# Minibinder recognition of an NADPH-dependent FMN reductase-like protein

The target was an NADPH-dependent FMN reductase-like domain-containing protein.

Target sequence: MLVVGIGGTVSPASSSDRALRTALEEAARLGAETRMFSGDCLKRLPMYDPTTTVRSPWARELVEALRECSGVVLSSAAYHGSVPGMLKNALDYAEDLAGDDRTYLSGRPVGCIAVARGWQAGVQTLSTLRTIVHALRGWPTPYGCVVNTADSAAGCGVAAAREGLCTVAGEVVYAARVFSHRERSGTAAG

Starting binder sequence: GYEQLYEEVAKLLRKSDLKEQKQIVRTLYQLLKDTKDEKDRFFIKDALEYAISQVFWRIFIKGE

Predicted starting complex, target first:
């Protein structure tokens, strides 16, 4: 069972990157194979172009991972009331799955993590992530985690959010197993 | 304010059975109806969406 993580920033030490890693480490502890597409990877993606099927190696790797995955975890910073353009561009590549049996993100639970200075920005970003996931026919798991980086008393907001990050991962892994079992039960070949 | 309502609802739902979770949904819905401040309403709507999703999870994902 594969869980794909998408997000973070170009800095490996960023709160967004660390939050995603924490959730994926928990998914791995629960028995999932994991793949992470961090901001360094995402910045290499050309702007999605639906008029051609020619893809860079980075885009092909992302699309194939999404095609094969059983679940997804998204980690998004709060940029101007929404998700970063770089993350949205990565998610647009799900269009390459339009012809699949599991179109876009269909059949895949999606865990949502929002990293922001302040609860309002975090909750707004989380709401936007859920809207995107629904539009891509994915299933946003019930708990989304806000990692509030505005806490001046803590050295790292990710540590304070660990329980929530683990809850996101747990819901994704559980739902991925349920969805995978239903697919096997629903096919004659399976 | 209601800035941390989402996290408070998460803690409450974790300790609640399905019947209690349905009641939490009704309570949040009434709170939304009784609240006029747009910032407060935003937080209440988000917590309500989560609570509804959790009830759906119990019924259709866990099979309760």
């Amino acid at each position: 069972m594969l869980v794909v993580g998408i997000g973070g920033t170009v800095s490996p030490a960023s709160s967004s990157d660390r939050a995603l890693r924490t959730a994926l480490e928990e998914a791995a502890r629960l028995g999932a194979e994991t793949r992470m597409f961090s901001g360094d990877c995402l910045k290499r993606l050309p702007m999605y172009d639906p008029t051609t099927t020619v893809r860079s190696p980075w885009a092909r790797e992302l699309v194939e991972a999404l095609r094969e995955c059983s679940g997804v975890v998204l980690s998004s910073a709060a940029y101007h009331g929404s998700v970063p353009g770089m993350l949205k561009n990565a998610l647009d590549y799900a269009e390459d799955l339009a012809g699949d049996d599991r179109t876009y993100l269909s059949g895949r639970p999606v865990g949502c993590i929002a990293v922001a200075r302040g609860w309002q920005a975090g909750v707004q970003t989380l709401s936007t992530l859920r809207t995107i996931v629904h539009a891509l026919r994915g299933w946003p798991t019930p708990y989304g985690c806000v990692v509030n980086t505005a806490d001046s008393a803590a050295g790292c907001g990710v540590a304070a959010a660990r329980e929530g990050l683990c809850t996101v991962a747990g819901e994704v892994v559980y739902a991925a197993r349920v969805f995978s079992h239903r697919e096997r039960s629903g096919t004659a070949a399976g | 304010g209601y800035e941390q309502l989402y996290e408070e609802v998460a803690k409450l739902l974790r300790k609640s059975d399905l019947k209690e979770q349905k009641q939490i949904v009704r309570t949040l819905y009434q709170l939304l109806k009784d609240t006029k401040d747009e910032k407060d309403r935003f937080f209440i709507k988000d917590a309500l969406e989560y609570a509804i999703s959790q009830v759906f999870w119990r019924i259709f994902i866990k099979g309760e």

All effects described here were computed from the interfaces of predicted structures, and neither the structures nor the outcomes were measured.

## Along the binder's third helix

The I61N mutation was predicted to be strongly deleterious relative to the starting design, which served as the first baseline. I61, on binder helix 3, had rested against the target's W139, Y174 and F179. The mutant could not be docked with confidence, so its contacts were unknown. A polar amide is a poor substitute for a branched hydrocarbon among aromatic rings, which probably explained the result.

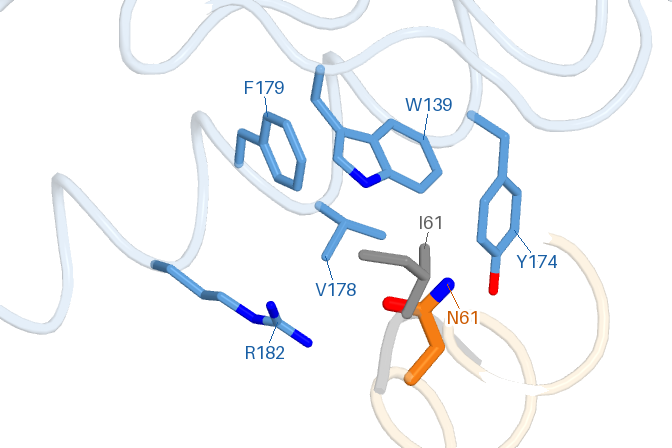
I61N superimposed on the baseline pose, with the old side chain in gray, the new one in orange and target residues W139, Y174, V178, F179 and R182 in blue. Each close-up shows one of several predicted models, with close polar atoms joined by dashes; the description keeps to bonds found in a majority of the models.

Predicted affinity increased greatly with D46E. On helix 3, D46 had touched the target's V123 and formed a salt bridge with R130. Glutamate, longer by one methylene, kept the V123 contact and reached target S127, packing against it and forming a hydrogen bond. Binder F42 also gained contact with S127. The salt bridge disappeared, as did a hydrogen bond from binder Y6 to R130, so the benefit seemed to come from a closer fit around S127. D46E entered the baseline.

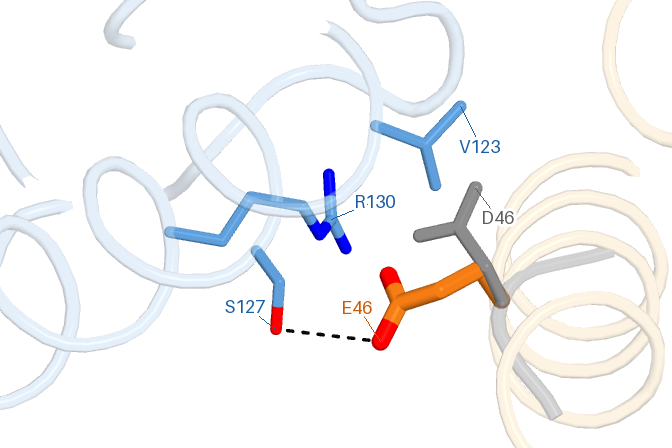
D46E with target residues V123, S127 and R130.

Y50Q was expected to enhance affinity further. The tyrosine, also on helix 3, had lain against the target's P142 and Y143, which the glutamine only grazed. Other binder residues made new contacts: E7 packed against Y143, Q54 met P142, and E46 formed a salt bridge with R130. Removing the ring may have given these residues room to settle onto the target. The baseline now carried D46E+Y50Q.

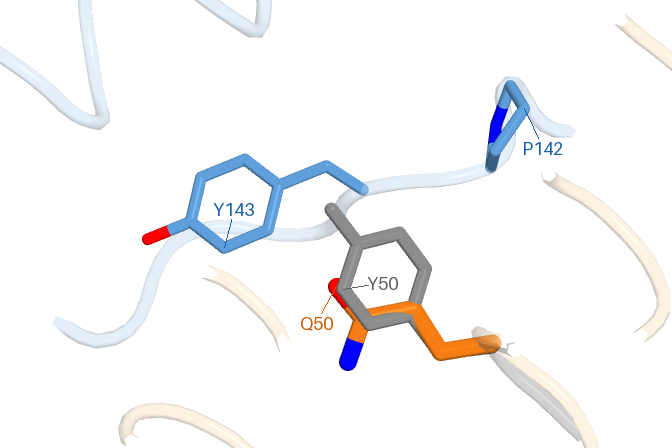
Y50Q with target residues P142 and Y143.

F56D was expected to hurt badly. F56, farther along helix 3, had packed against the target's W139, and the mutant yielded no reliable model of the complex. Aspartate offers little nonpolar surface to a tryptophan and is costly to remove from water. As with I61N, the result suggested that this aromatic region of the target needed hydrophobic partners.

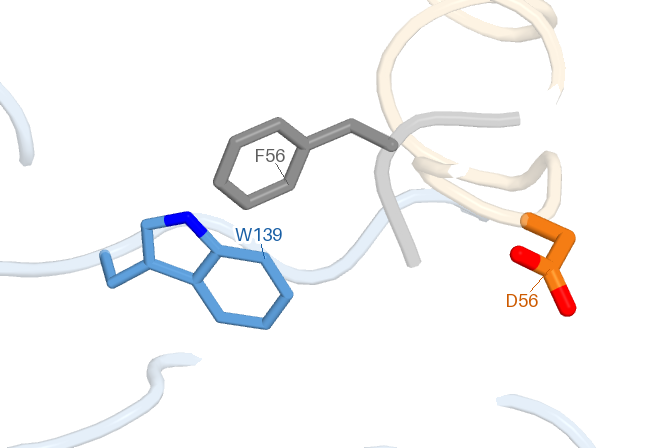
F56D superimposed on the baseline pose, beside target W139.

Predicted affinity was essentially unchanged by F60V. Near the end of helix 3, F60 had formed a hydrogen bond to the target's R182 through its backbone, and valine did the same. A main-chain interaction can survive a change of side chain, which probably made the ring dispensable. The baseline kept F60.

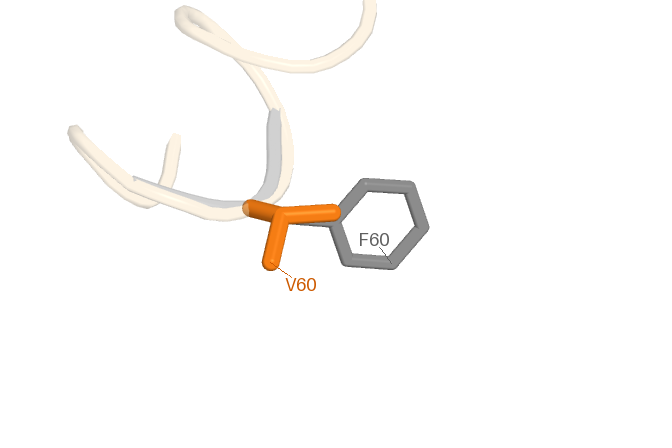
F60V, with no target residue near enough to be drawn.

## Around the target's Y143

E7M was predicted to be deleterious. From binder helix 1, E7 had packed against the target's W119 and Y143 and formed a hydrogen bond with Y143. Methionine kept W119 and reached target V146, but made neither interaction with Y143, and binder Y6 lost its contact with that ring too. A thioether accepts hydrogen bonds much less readily than a carboxylate, and the new nonpolar contact apparently did not compensate.

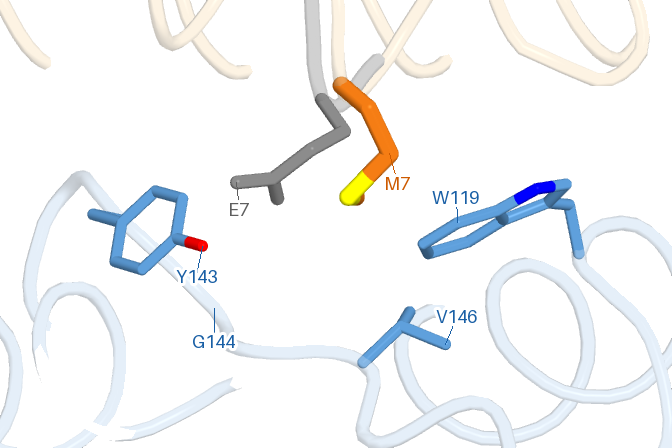
E7M with target residues W119, Y143, G144 and V146.

With Y6N, predicted affinity decreased. This helix 1 tyrosine had spanned the target's V123, L126, Y143 and G144, making a hydrogen bond to the G144 backbone. Asparagine only brushed L126 and G144 and lost the bond, although binder E49 gained packing against target R130. The position appeared to need both the broad surface and the reach of the tyrosine.

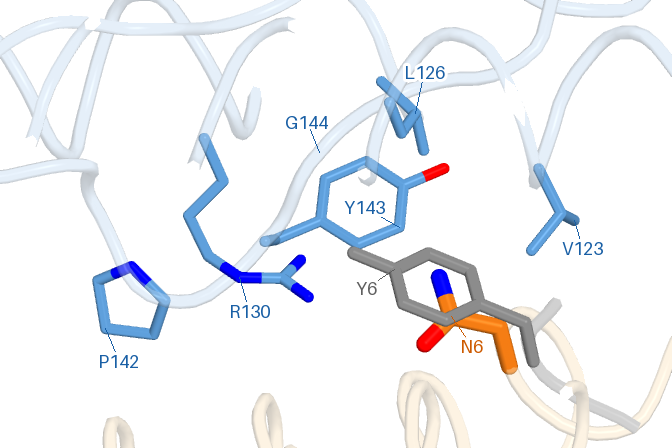
Y6N with target residues V123, L126, R130, P142, Y143 and G144.

Q50W was expected to reduce affinity sharply. Where the helix 3 glutamine had made only glancing contact, tryptophan packed against the target's P142 and Y143 and formed a hydrogen bond to the P142 backbone. Binder E7, however, lost its packing against Y143. The indole looked well engaged in isolation, but its bulk may have disturbed the way helix 1 met the same loop.

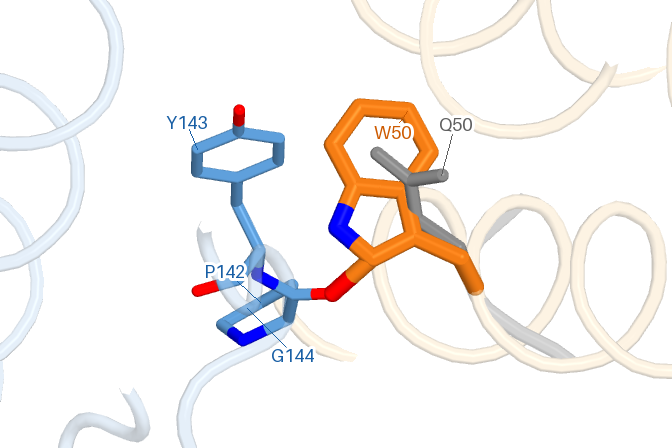
Q50W with target residues P142, Y143 and G144.

Q50F was also expected to hurt, though less severely. Phenylalanine restored close contact with the target's P142 and Y143, and binder E7 again lost its packing against Y143. Tyrosine, phenylalanine and tryptophan had thus all fared worse than glutamine at position 50, and E7 lacked that packing with each. Crowding was a plausible common cause, particularly as the largest ring was the most damaging. Q50 stayed in the baseline.

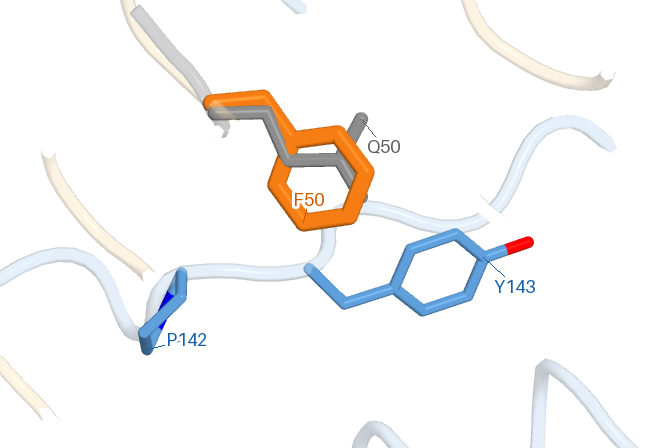
Q50F with target residues P142 and Y143.

## The binder's N-terminus and the middle of helix 3

Q4G was predicted to be neutral. Q4, early in helix 1, had leaned on the target's W119, and glycine left only a trace of that contact. Since the whole side chain could go without a clear penalty, this packing probably contributed little. The mutation was not retained.

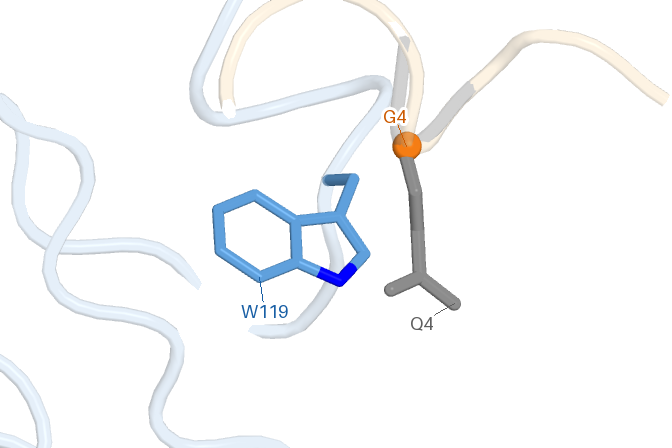
Q4G beside target W119.

E49R was expected neither to help nor to hurt. In the baseline, E49 on helix 3 formed a salt bridge with the target's R130, whereas arginine made only marginal contact with S127 and R130. The contacts did not readily explain why a charge reversal was tolerated. Possibly the flexible arginine avoided the like charge while binder E46 continued to pair with R130. E49 was kept.

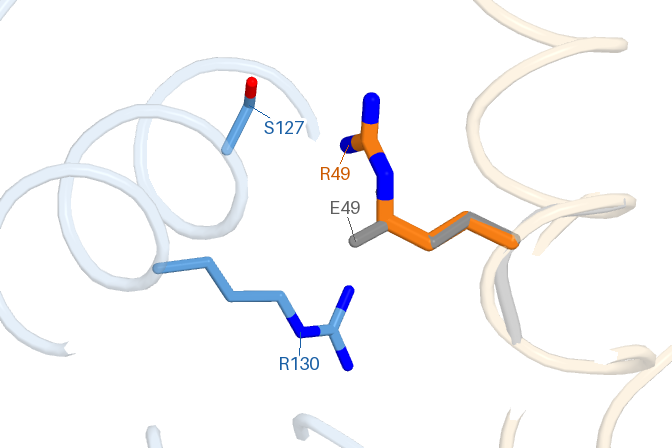
E49R with target residues S127 and R130.

E3I left predicted affinity about where it was. E3, in the binder's N-terminal loop, had packed against the target's W119, while isoleucine merely skimmed W119 and Q120. A hydrophobic side chain gains little unless it is actually buried, and this one apparently was not. The baseline was unchanged.

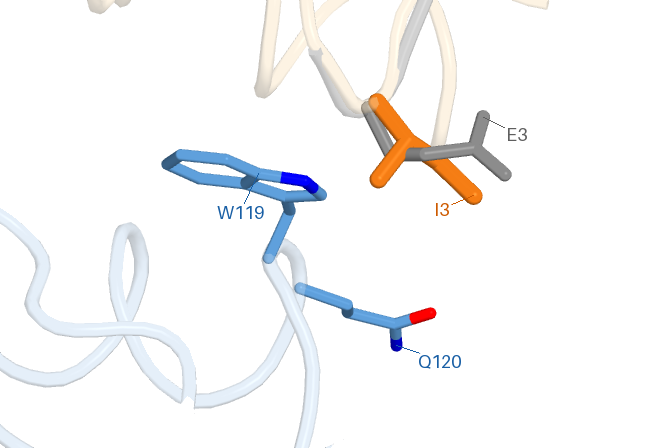
E3I with target residues W119 and Q120.

Q54L was likewise predicted to be neutral. Leucine packed against the target's P142 from helix 3, as glutamine had done. Elsewhere, binder R14, E49 and Q50 gained packing against target E163, R130 and Y143, respectively, while binder F56 lost its contact with W139. These shifts may have offset one another, and the mutation was not carried forward.

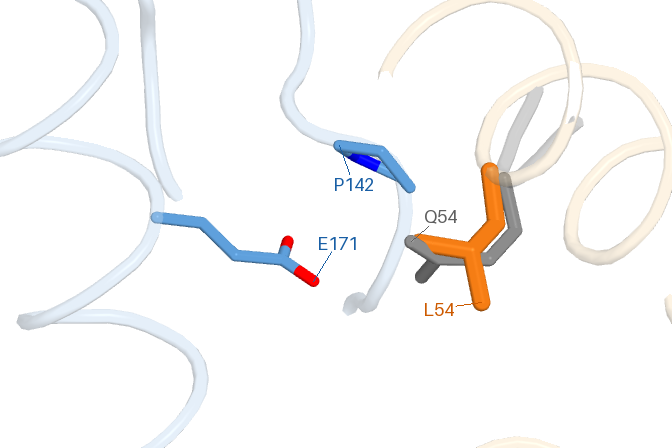
Q54L with target residues P142 and E171.

No appreciable change in affinity was predicted for F43N. The helix 3 phenylalanine had packed against the target's Q120 and V123, and asparagine replaced those contacts with a hydrogen bond to Q120. Because glutamine presents both a short hydrocarbon chain and an amide, it could plausibly accommodate either kind of partner. F43 remained in the baseline.

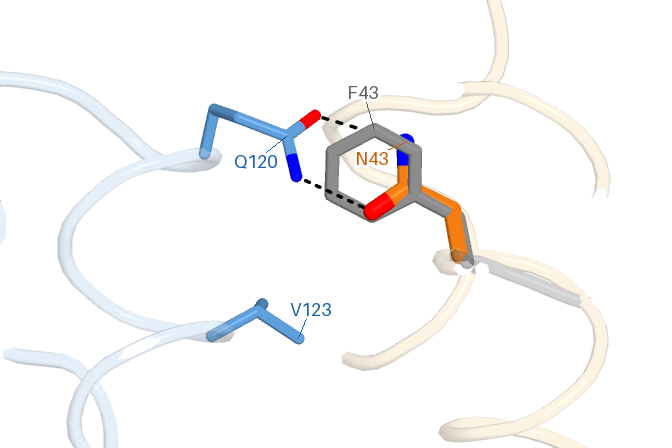
F43N with target residues Q120 and V123.

Q54F was expected to reduce affinity. The ring kept the glutamine's contact with target P142 and extended to Y143. On helix 1, however, binder Y6 lost contact with Y143, and R14 exchanged its salt bridge with target E163 for a hydrogen bond to T167. Since leucine had been tolerated, the difficulty seemed to lie in the size or shape of the ring. As at position 50, an added aromatic contact with Y143 coincided with a loss on helix 1.

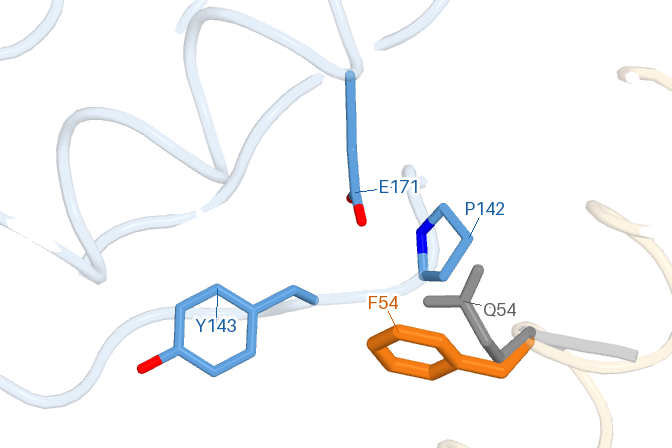
Q54F with target residues P142, Y143 and E171.

Predicted affinity fell with F42H. From helix 3, F42 had covered the target's V123, Q124 and S127. Histidine retained V123 and Q124 but lost S127, and binder Y6 lost V123, although binder K39 gained contact with target Q120. The smaller, more polar ring probably covered this stretch of target helix less effectively.

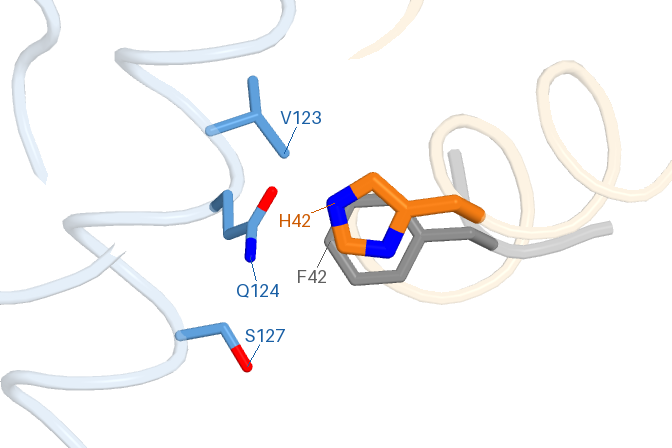
F42H with target residues V123, Q124 and S127.

## Both sides of the target's P142–Y143 loop

A10R was predicted to be highly deleterious. The small helix 1 alanine had sat against the target's Y143. Arginine kept that contact and added a hydrogen bond to the target's G144 backbone, while binder Q50 gained contact with R130. The neighboring binder residues suffered, however: Q4 lost W119, Y6 lost Y143, and E7 lost its hydrogen bond to Y143. The long side chain probably displaced helix 1 from a close fit that the methyl group had allowed.

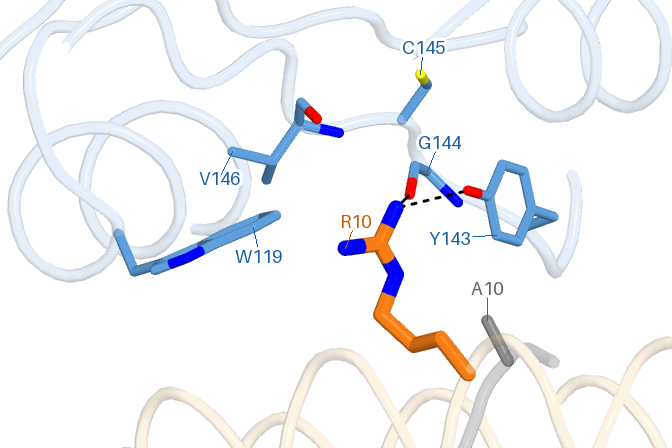
A10R with target residues W119, Y143, G144, C145 and V146.

W57F was predicted to be beneficial. On helix 3, W57 had packed against the target's W139, P142, E171, Y174 and A175. Phenylalanine kept these contacts except for A175, and binder Q54 gained a hydrogen bond to E171. The smaller ring may have preserved the useful hydrophobic packing while letting Q54 approach the glutamate. W57F joined the baseline.

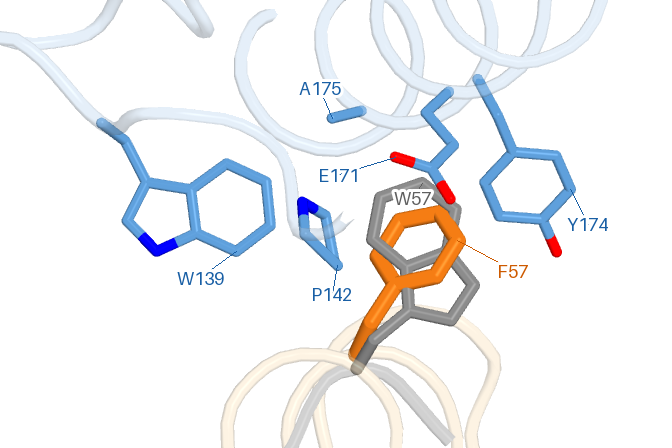
W57F with target residues W139, P142, E171, Y174 and A175.

## The assembled interface

The best design overall was D46E+Y50Q+W57F. Its interface was modelled with confidence, and its predicted affinity was much higher than that of the starting design.

Final binder sequence: GYEQLYEEVAKLLRKSDLKEQKQIVRTLYQLLKDTKDEKDRFFIKEALEQAISQVFFRIFIKGE

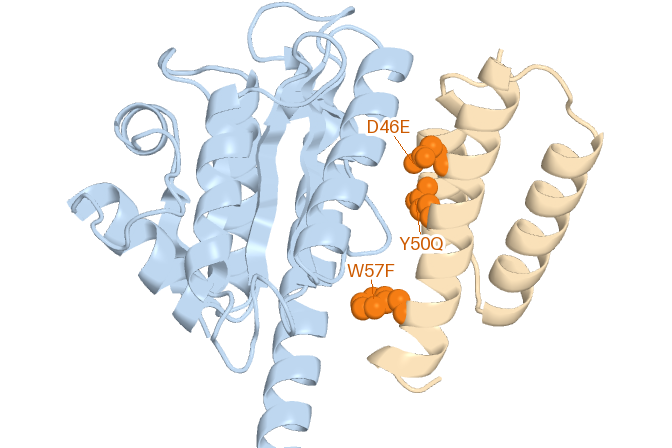
The whole final complex, with the target in pale blue, the binder in pale orange and the side chains that differ from the start as orange spheres.

## What the target wants from a binder

Against the target's aromatic patch of W139, Y174 and F179, the predictions favored hydrophobic side chains: binder F56, F57 and I61. Phenylalanine was preferred to tryptophan at position 57, while aspartate at 56 and asparagine at 61 were strongly disfavored.

Along the target helix bearing V123, S127 and R130, they favored phenylalanine over histidine at binder position 42 and glutamate over aspartate at 46. In the final model, E46 both formed a hydrogen bond with S127 and paired with R130.

Around the target's P142, Y143 and G144, they favored the helix 1 combination of Y6 to reach the G144 backbone, E7 to hydrogen-bond with Y143, and a small A10 to lie close against that ring. Helix 3 did best with moderate side chains here, glutamine at 50 and glutamine or leucine at 54. Binder positions 3, 4, 43, 49 and 60 tolerated the single replacement tried at each.

Besides polar replacements on the aromatic patch, the main thing to avoid was bulk beside the target's Y143. Rings at binder positions 50 and 54 and arginine at 10 all made contacts of their own, yet lowered predicted affinity, apparently at the expense of helix 1. The predictions favored side chains that left room for both binder helices to meet the target together.